An arginine puts a positive charge at the edge of a largely hydrophobic helical surface on this target, a VanZ family protein from a Chloroflexota bacterium. The binder is a 68-residue helical miniprotein. All structures and outcomes here are model predictions, with nothing measured in an experiment.

Target sequence: MSNFRELFYRWGPAILVMAVIFFSSSKPGNDLPNFGTIDFEVKKFGHVIGYGLLALSYWRGLRFDKKYIWLAWVLAIAYALTDEFHQSFVAGRHPSMVDVFLFDGGGAMLALWIGRHRLGSKI

Starting binder: SPEEARRAVRALRDLDDDAEGGQEFVRSMPGGDPRRKQATLDFLAMTRIMAAVAITVVRDLDDAANNN

This is the structural model for those sequences.
């Protein structure tokens, strides 16, 4: 397989989302934007949206094959776990398994569920 | 549906435009804490990247749904 344009097109979006997540999690806690009284909710919503998009991007790389939707979710969880491990080395950040399984995993599952229903809704 | 995909894409483009406007506004502000200013610009830049990825994913999912 010598077609780098096809590989870049298939997996480029997933790589971009991974880079955004990594860059965001590399910032020390005191360098993060502060949203005031709703700061916790905004940042947890970001986890849901970010990992939802990541899971869909993985599934896009798998050609939206319903057979492999489970793999897209597993890959998203695996990335969430590596990201939590990375956060343990970042000043002012507090790694959390709640982030991995509730917000990151939940967001990934929700996004894949929505995407699956759109593929399966044809008459 | 193609209509739902077009609405989603338009909303994502509007988000990207708003983020760009926000970046220009922040860059034009005199004074302020340079670290907080840069954090806000970085957040908006990441938002723009995520919007672009989301547009691509929405279009390709819609294409997959319509070409089955």
């Amino acid at each position: 397989m010598s077609n780098f344009r096809e590989l870049f097109y298939r997996w480029g979006p997933a790589i971009l989302v991974m880079a955004v997540i990594f860059f965001s999690s590399s910032k020390p806690g005191n360098d993060l934007p502060n949203f005031g009284t709703i700061d916790f909710e905004v940042k947890k919503f970001g986890h849901v949206i970010g990992y939802g998009l990541l899971a869909l991007s993985y599934w896009r790389g798998l050609r939206f094959d319903k057979k492999y939707i489970w793999l897209a979710w597993v890959l998203a969880i695996a990335y969430a776990l590596t990201d939590e491990f990375h956060q343990s080395f970042v000043a002012g950040r507090h790694p959390s398994m709640v982030d991995v399984f509730l917000f990151d995993g939940g967001g990934a599952m929700l996004a894949l569920w929505i995407g699956r229903h759109r593929l399966g809704s044809k008459i | 549906s193609p209509e739902e995909a077009r609405r989603a894409v338009r909303a994502l483009r509007d988000l990207d435009d708003d983020a760009e406007g926000g970046q220009e506004f922040v860059r034009s502000m005199p004074g302020g804490d340079p670290r907080r200013k840069q954090a806000t610009l970085d957040f908006l830049a990441m938002t723009r990247i995520m919007a672009a990825v989301a547009i691509t994913v929405v279009r390709d999912l819609d294409d997959a749904a319509n070409n089955n």

That arginine is the target's Arg60. The binder lays its second helix along the neighboring surface, from the target loop around Pro33, across Val20 and Leu53, to Phe64 and Leu119. Each variant is compared with the parent sequence, meaning the best design so far, and every change is in the binder.

Ser1Ala alters the N-terminal residue, which only grazes the target's Arg118. Predicted binding is greatly improved, and the change is carried forward. Ala1 makes no lasting contact with the target, so the contacts do not explain the gain.

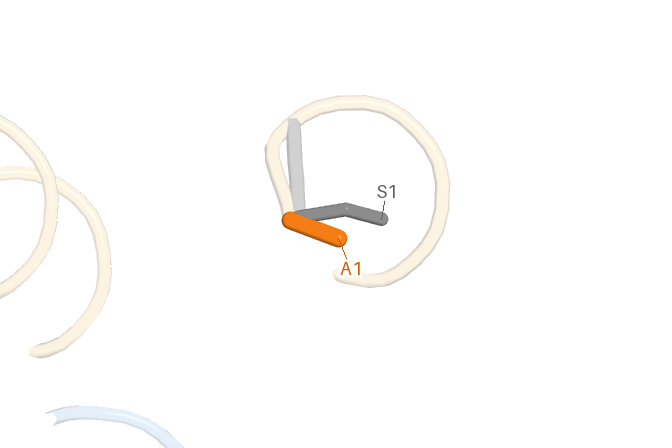
Ser1Ala, with the old side chain in gray and the new one in orange; target residues, blue in these close-ups, are too distant to appear here. Here and below, any dashes link polar atoms that lie close in one sampled model; the description keeps to bonds found in a majority of the models.

In Glu4Tyr/Asp60Gly/Leu61Glu, the original Glu4 and Asp60 form salt bridges with the target's Arg118 and Arg60 respectively, while Leu61 rests against its Phe64 and Leu119. This variant is predicted to bind far more weakly, and the model cannot place it reliably. Losing both charge pairs, loosening the helix with glycine and putting a carboxylate against a hydrophobic patch could all contribute.

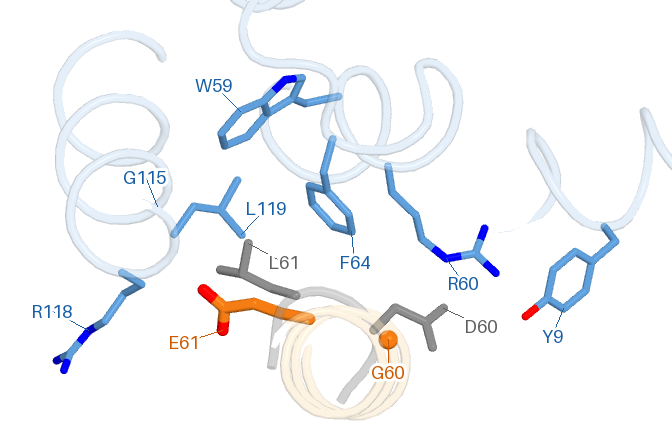
Leu61Glu and Asp60Gly, laid onto the parent's pose, near target residues including Arg60, Phe64 and Leu119.

Glu4Leu/Met46Phe/Asp60Thr replaces the same two acidic residues along with Met46, which lies against the target's Val20, Phe23 and Ser24. It is predicted to impair binding severely, again with no dependable binding position. The shared loss of the salt bridges is suggestive, but a rigid ring at position 46 might also fit poorly, and the effects cannot be separated.

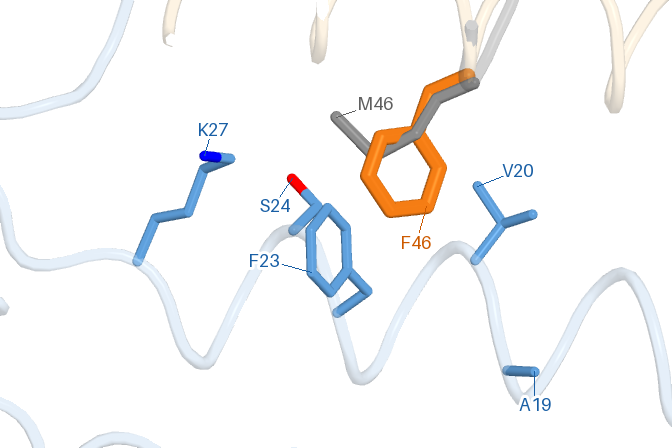
Met46Phe, laid onto the parent's pose, beside target Val20, Phe23 and Ser24.

Near the C-terminus, Asn66Tyr changes a residue that just brushes the target's Lys122. Predicted binding is essentially unchanged, so the parent sequence stays. Tyr66 and the binder's Ala65 both gain backbone hydrogen bonds to Lys122, but such bonds at an exposed helix end probably compete with water and add little.

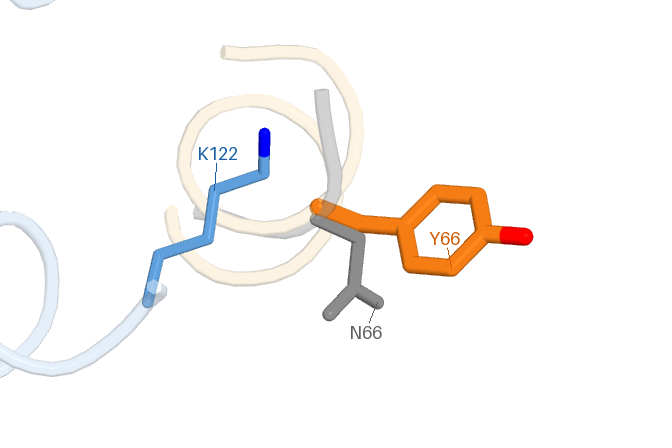
Asn66Tyr next to the target's Lys122.

Thr56Ile affects a residue in marginal contact with the target's Pro13 and Arg60. The variant is predicted to bind more tightly and becomes the parent sequence. Ile56 is just as peripheral, but elsewhere the binder's Ile49 now packs against target Leu16, and its Glu4 against target Arg118. Isoleucine suits a helix better than threonine does, so the benefit may come from a steadier or better-seated helix.

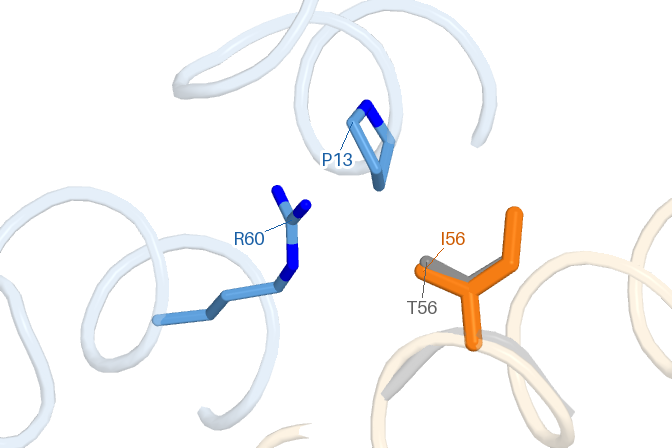
Thr56Ile with the target's Pro13 and Arg60.

Ala39His enlarges a small residue that lightly touches the target's Asp31, Leu32 and Pro33. Predicted binding stays about level, and Ala39 is retained. The histidine packs against and hydrogen-bonds to target Lys27 and Asp31, while the binder's Phe43, Ile49 and Met50 lose contact with target Phe35, Leu16 and Gly50 respectively. The polar gains may simply be offset by poorer packing.

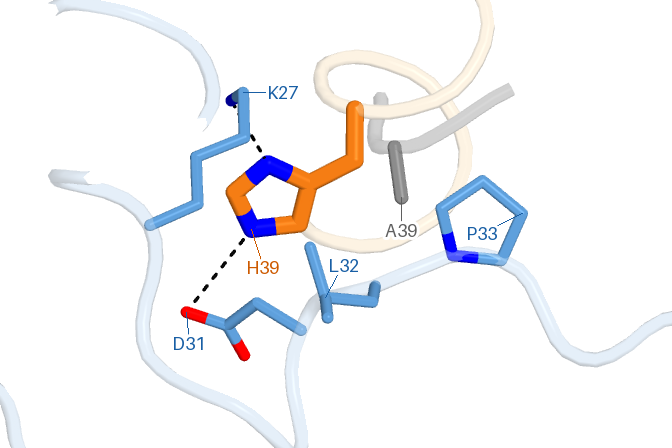
Ala39His beside target Lys27, Asp31, Leu32 and Pro33.

Asp17Arg reverses a charge in the first helix, at a position with no persistent target contact. There is no real change in predicted binding, and the variant is set aside. The arginine does not engage the target either, which probably explains why its charge matters so little.

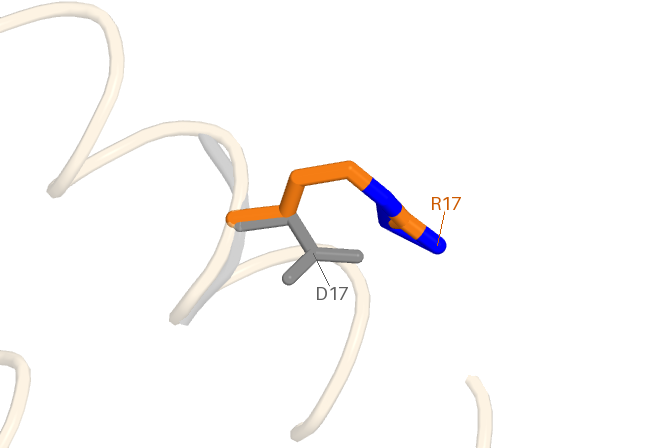
Asp17Arg, with no target residue near enough to draw.

Ala45Gly removes a methyl group from the second helix, where Ala45 has no regular target partner. Predicted binding is much the same, and the alanine stays. Gly45 also makes no contact, and the binder's Glu4 stops packing against target Arg118. Glycine generally destabilizes helices, but this one appears to be tolerated.

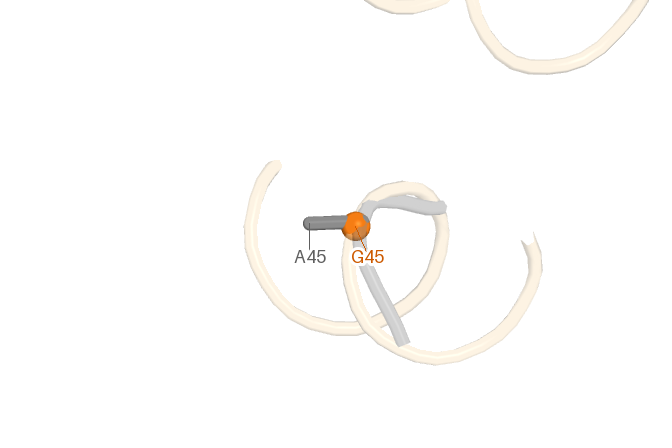
Ala45Gly, with no target residue within drawing range.

Arg36Tyr replaces a side chain that hydrogen-bonds to the backbone of the target's Asn30 and Leu32. Predicted binding is sharply reduced, so the change is dropped. Tyr36 finds no stable contact, and the binder's Ile49 loses target Leu16. The likely reason is that this loop's backbone needs a flexible hydrogen-bonding partner, and a stiff ring cannot bring its hydroxyl to the same places.

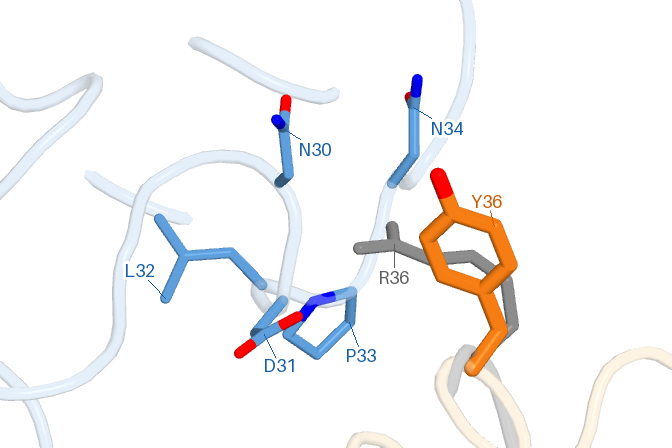
Arg36Tyr by the target loop from Asn30 to Asn34.

Glu4Ala/Arg35Val/Met50Ser changes three quite different residues. Glu4 packs and pairs its charge with target Arg118, Arg35 skims target Asp31, and Met50 nestles among target Val17, Val20, Gly50 and Leu53. The combination is predicted to impair binding and is not kept. Val35 packs against Asp31, but Ala4 hardly reaches Arg118, and Ser50 only grazes Val20 and Leu53. The binder's Met46, Ile49 and Val57 also lose target Ser24, Leu16 and Leu53 respectively. A small polar residue leaving the hydrophobic center underfilled is a plausible cause, though the other changes may share the blame.

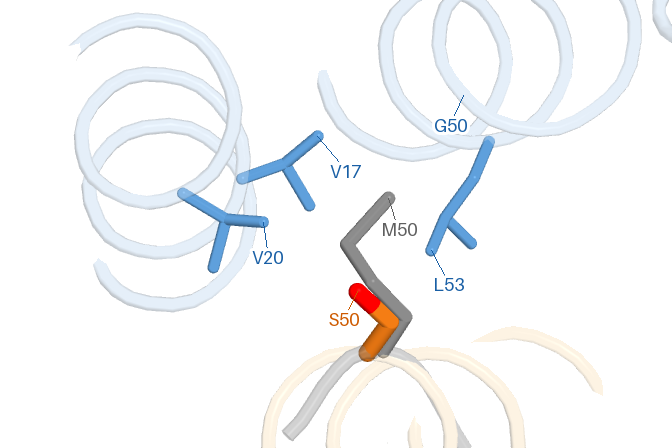
Met50Ser among the target's Val17, Val20, Gly50 and Leu53.

Phe43Tyr adds a hydroxyl to the ring that sits against the target's Pro33 and Phe35. Predicted binding is about unchanged, leaving Phe43 in place. Tyrosine keeps both partners, although the binder's Glu4 no longer packs against target Arg118. The shared aromatic ring seems to do the work.

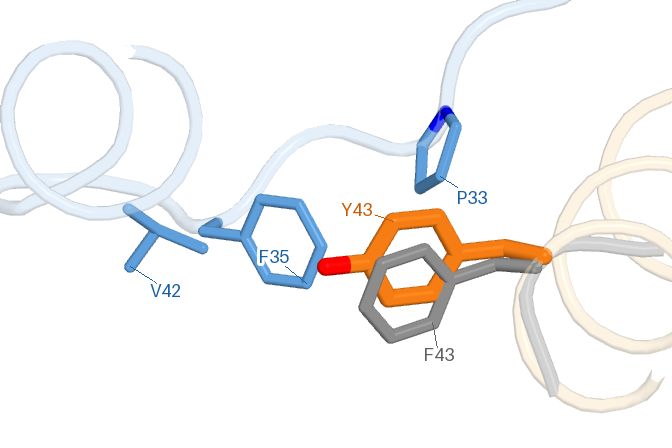
Phe43Tyr with target Pro33, Phe35 and Val42.

Asn66His returns to the residue in slight contact with the target's Lys122. This variant is predicted to bind about as tightly as the parent sequence, which stands. His66 merely brushes target Ile123. Together with the tyrosine result, this suggests that position 66 contributes little.

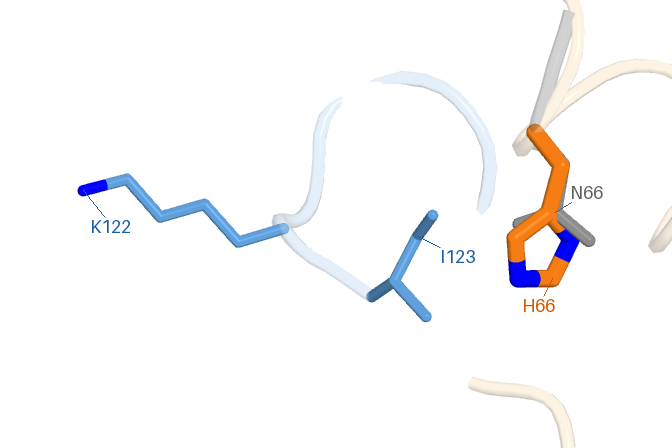
Asn66His near the target's Lys122 and Ile123.

Val57Ile lengthens a side chain lying against the target's Leu53 and Leu56. Predicted binding holds steady, and the valine remains. Ile57 keeps those partners and adds target Ser57. The binder's Leu61 also gains target Gly115, while its Val53 loses target Pro13, so the extra carbon seems to redistribute the packing without improving it.

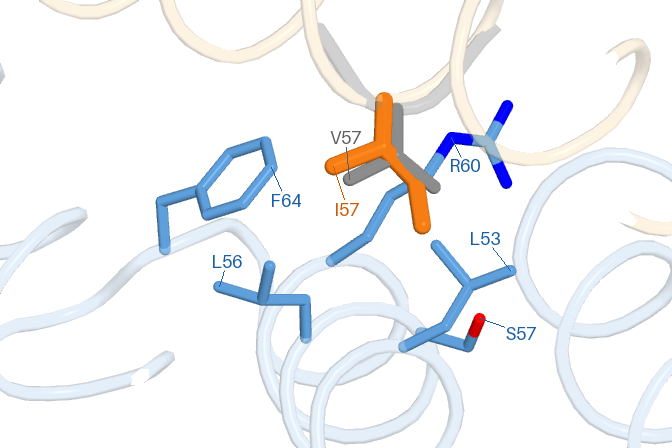
Val57Ile near target Leu53, Leu56 and Ser57.

Pro2Ser/Arg36Gln/Ala64Val involves widely separated positions. Pro2 has no consistent target contact, Arg36 bonds to the backbone of target Asn30 and Leu32, and Ala64 touches target Phe64. Predicted binding is improved, and all three changes enter the parent sequence. Ser2 stays clear of the target. Gln36 hydrogen-bonds to the backbone of target Leu32 and Asn34 and packs against Pro33, while Val64 spans target Phe64 and Leu119. The binder's Ala39 gains packing with target Leu32, and its Glu4 loses packing with target Arg118.

Glutamine is a flexible hydrogen-bond donor like arginine, which suggests that the loop does not require a positive charge, and valine plausibly covers the hydrophobic patch better than alanine. Since the changes arrive together, none can be credited alone.

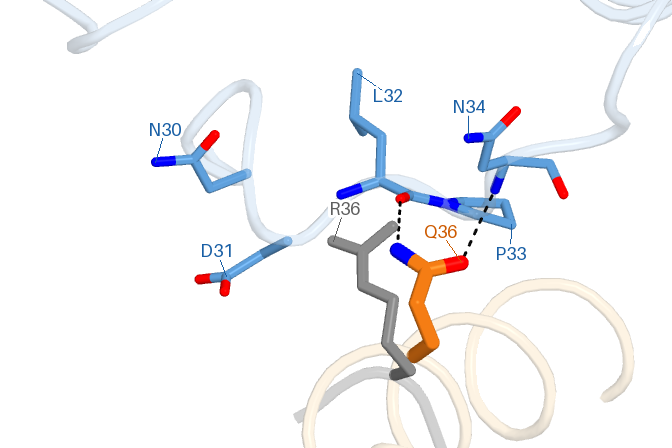
Arg36Gln along the target loop that includes Leu32, Pro33 and Asn34.

Met46Leu puts a branched side chain where methionine contacts the target's Val20, Phe23 and Ser24. Predicted binding shows no meaningful shift, so Met46 stays. Leucine gives up Ser24 but keeps Val20 and Phe23, suggesting that these hydrophobic partners matter more.

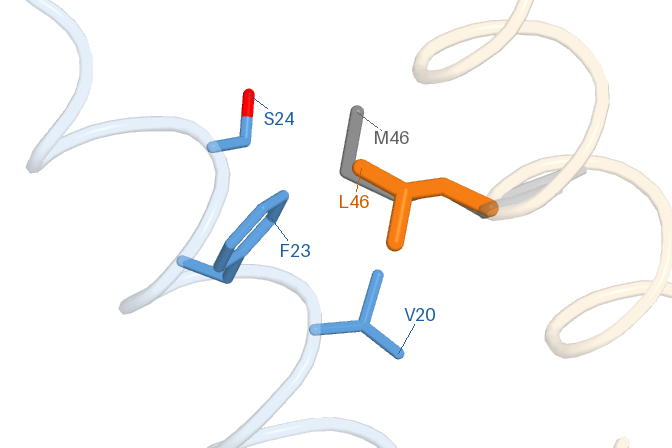
Met46Leu with the target's Val20, Phe23 and Ser24.

Met50Phe introduces a ring where methionine meets the target's Val17, Val20, Gly50 and Leu53. Predicted binding is effectively unchanged, and the change is not adopted. Phe50 keeps all those partners, perhaps because the target's glycine leaves room, but the binder's Ala54 and Val57 lose target Leu53. The site appears to accept extra bulk without rewarding it.

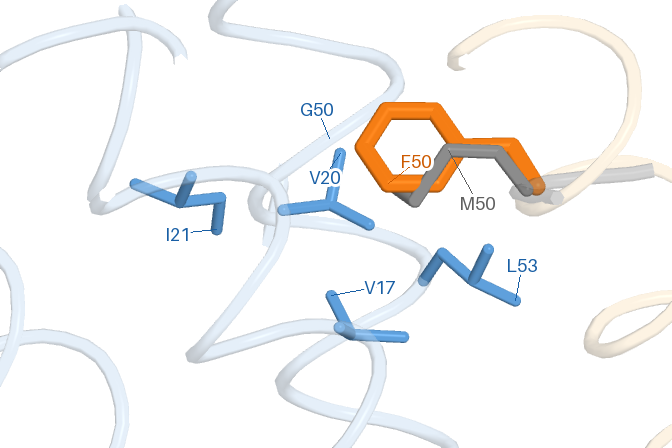
Met50Phe among target residues including Val17, Val20, Gly50 and Leu53.

The best design overall carries Ser1Ala/Pro2Ser/Arg36Gln/Thr56Ile/Ala64Val. It is predicted to bind far more tightly than the starting binder, with a confidently modelled interface.

Final binder: ASEEARRAVRALRDLDDDAEGGQEFVRSMPGGDPRQKQATLDFLAMTRIMAAVAIIVVRDLDDVANNN

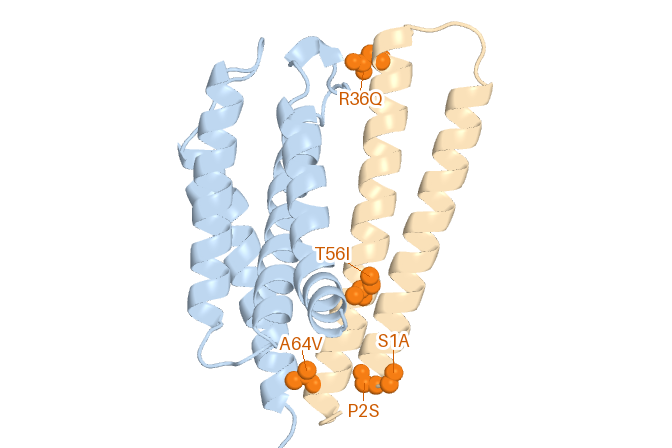
The whole final complex, with the target in pale blue, the binder in pale orange and the side chains that differ from the start as orange spheres.

For this target, the predictions favor a long helix with a hydrophobic stripe and polar anchors toward either end. In the center, the binder's Met46, Ile49, Met50, Val53, Ala54 and Val57 cover the target surface around Val17, Val20, Phe23 and Leu53. Leucine serves about equally well at 46, as do phenylalanine at 50 and isoleucine at 57. The binder's Leu61, Val64 and Ala65 extend the stripe onto the target's Phe64 and Leu119 patch.

At the target loop, the predictions favor a flexible hydrogen-bond donor at binder position 36, and either phenylalanine or tyrosine works at 43 against target Pro33 and Phe35. The final model pairs the binder's Arg35, Asp42 and Asp60 with the target's Asp31, Lys27 and Arg60 respectively, with Asp60 also hydrogen-bonding to target Tyr9, though none of these pairs is tested alone. Alanine at binder position 1 and isoleucine at 56 are favored despite little direct contact.

The clearest thing to avoid is tyrosine at 36. Serine at 50, glutamate at 61, phenylalanine at 46 and removal of the acids at 4 and 60 also deserve caution, although each is seen to lower predicted binding only in combination with other changes.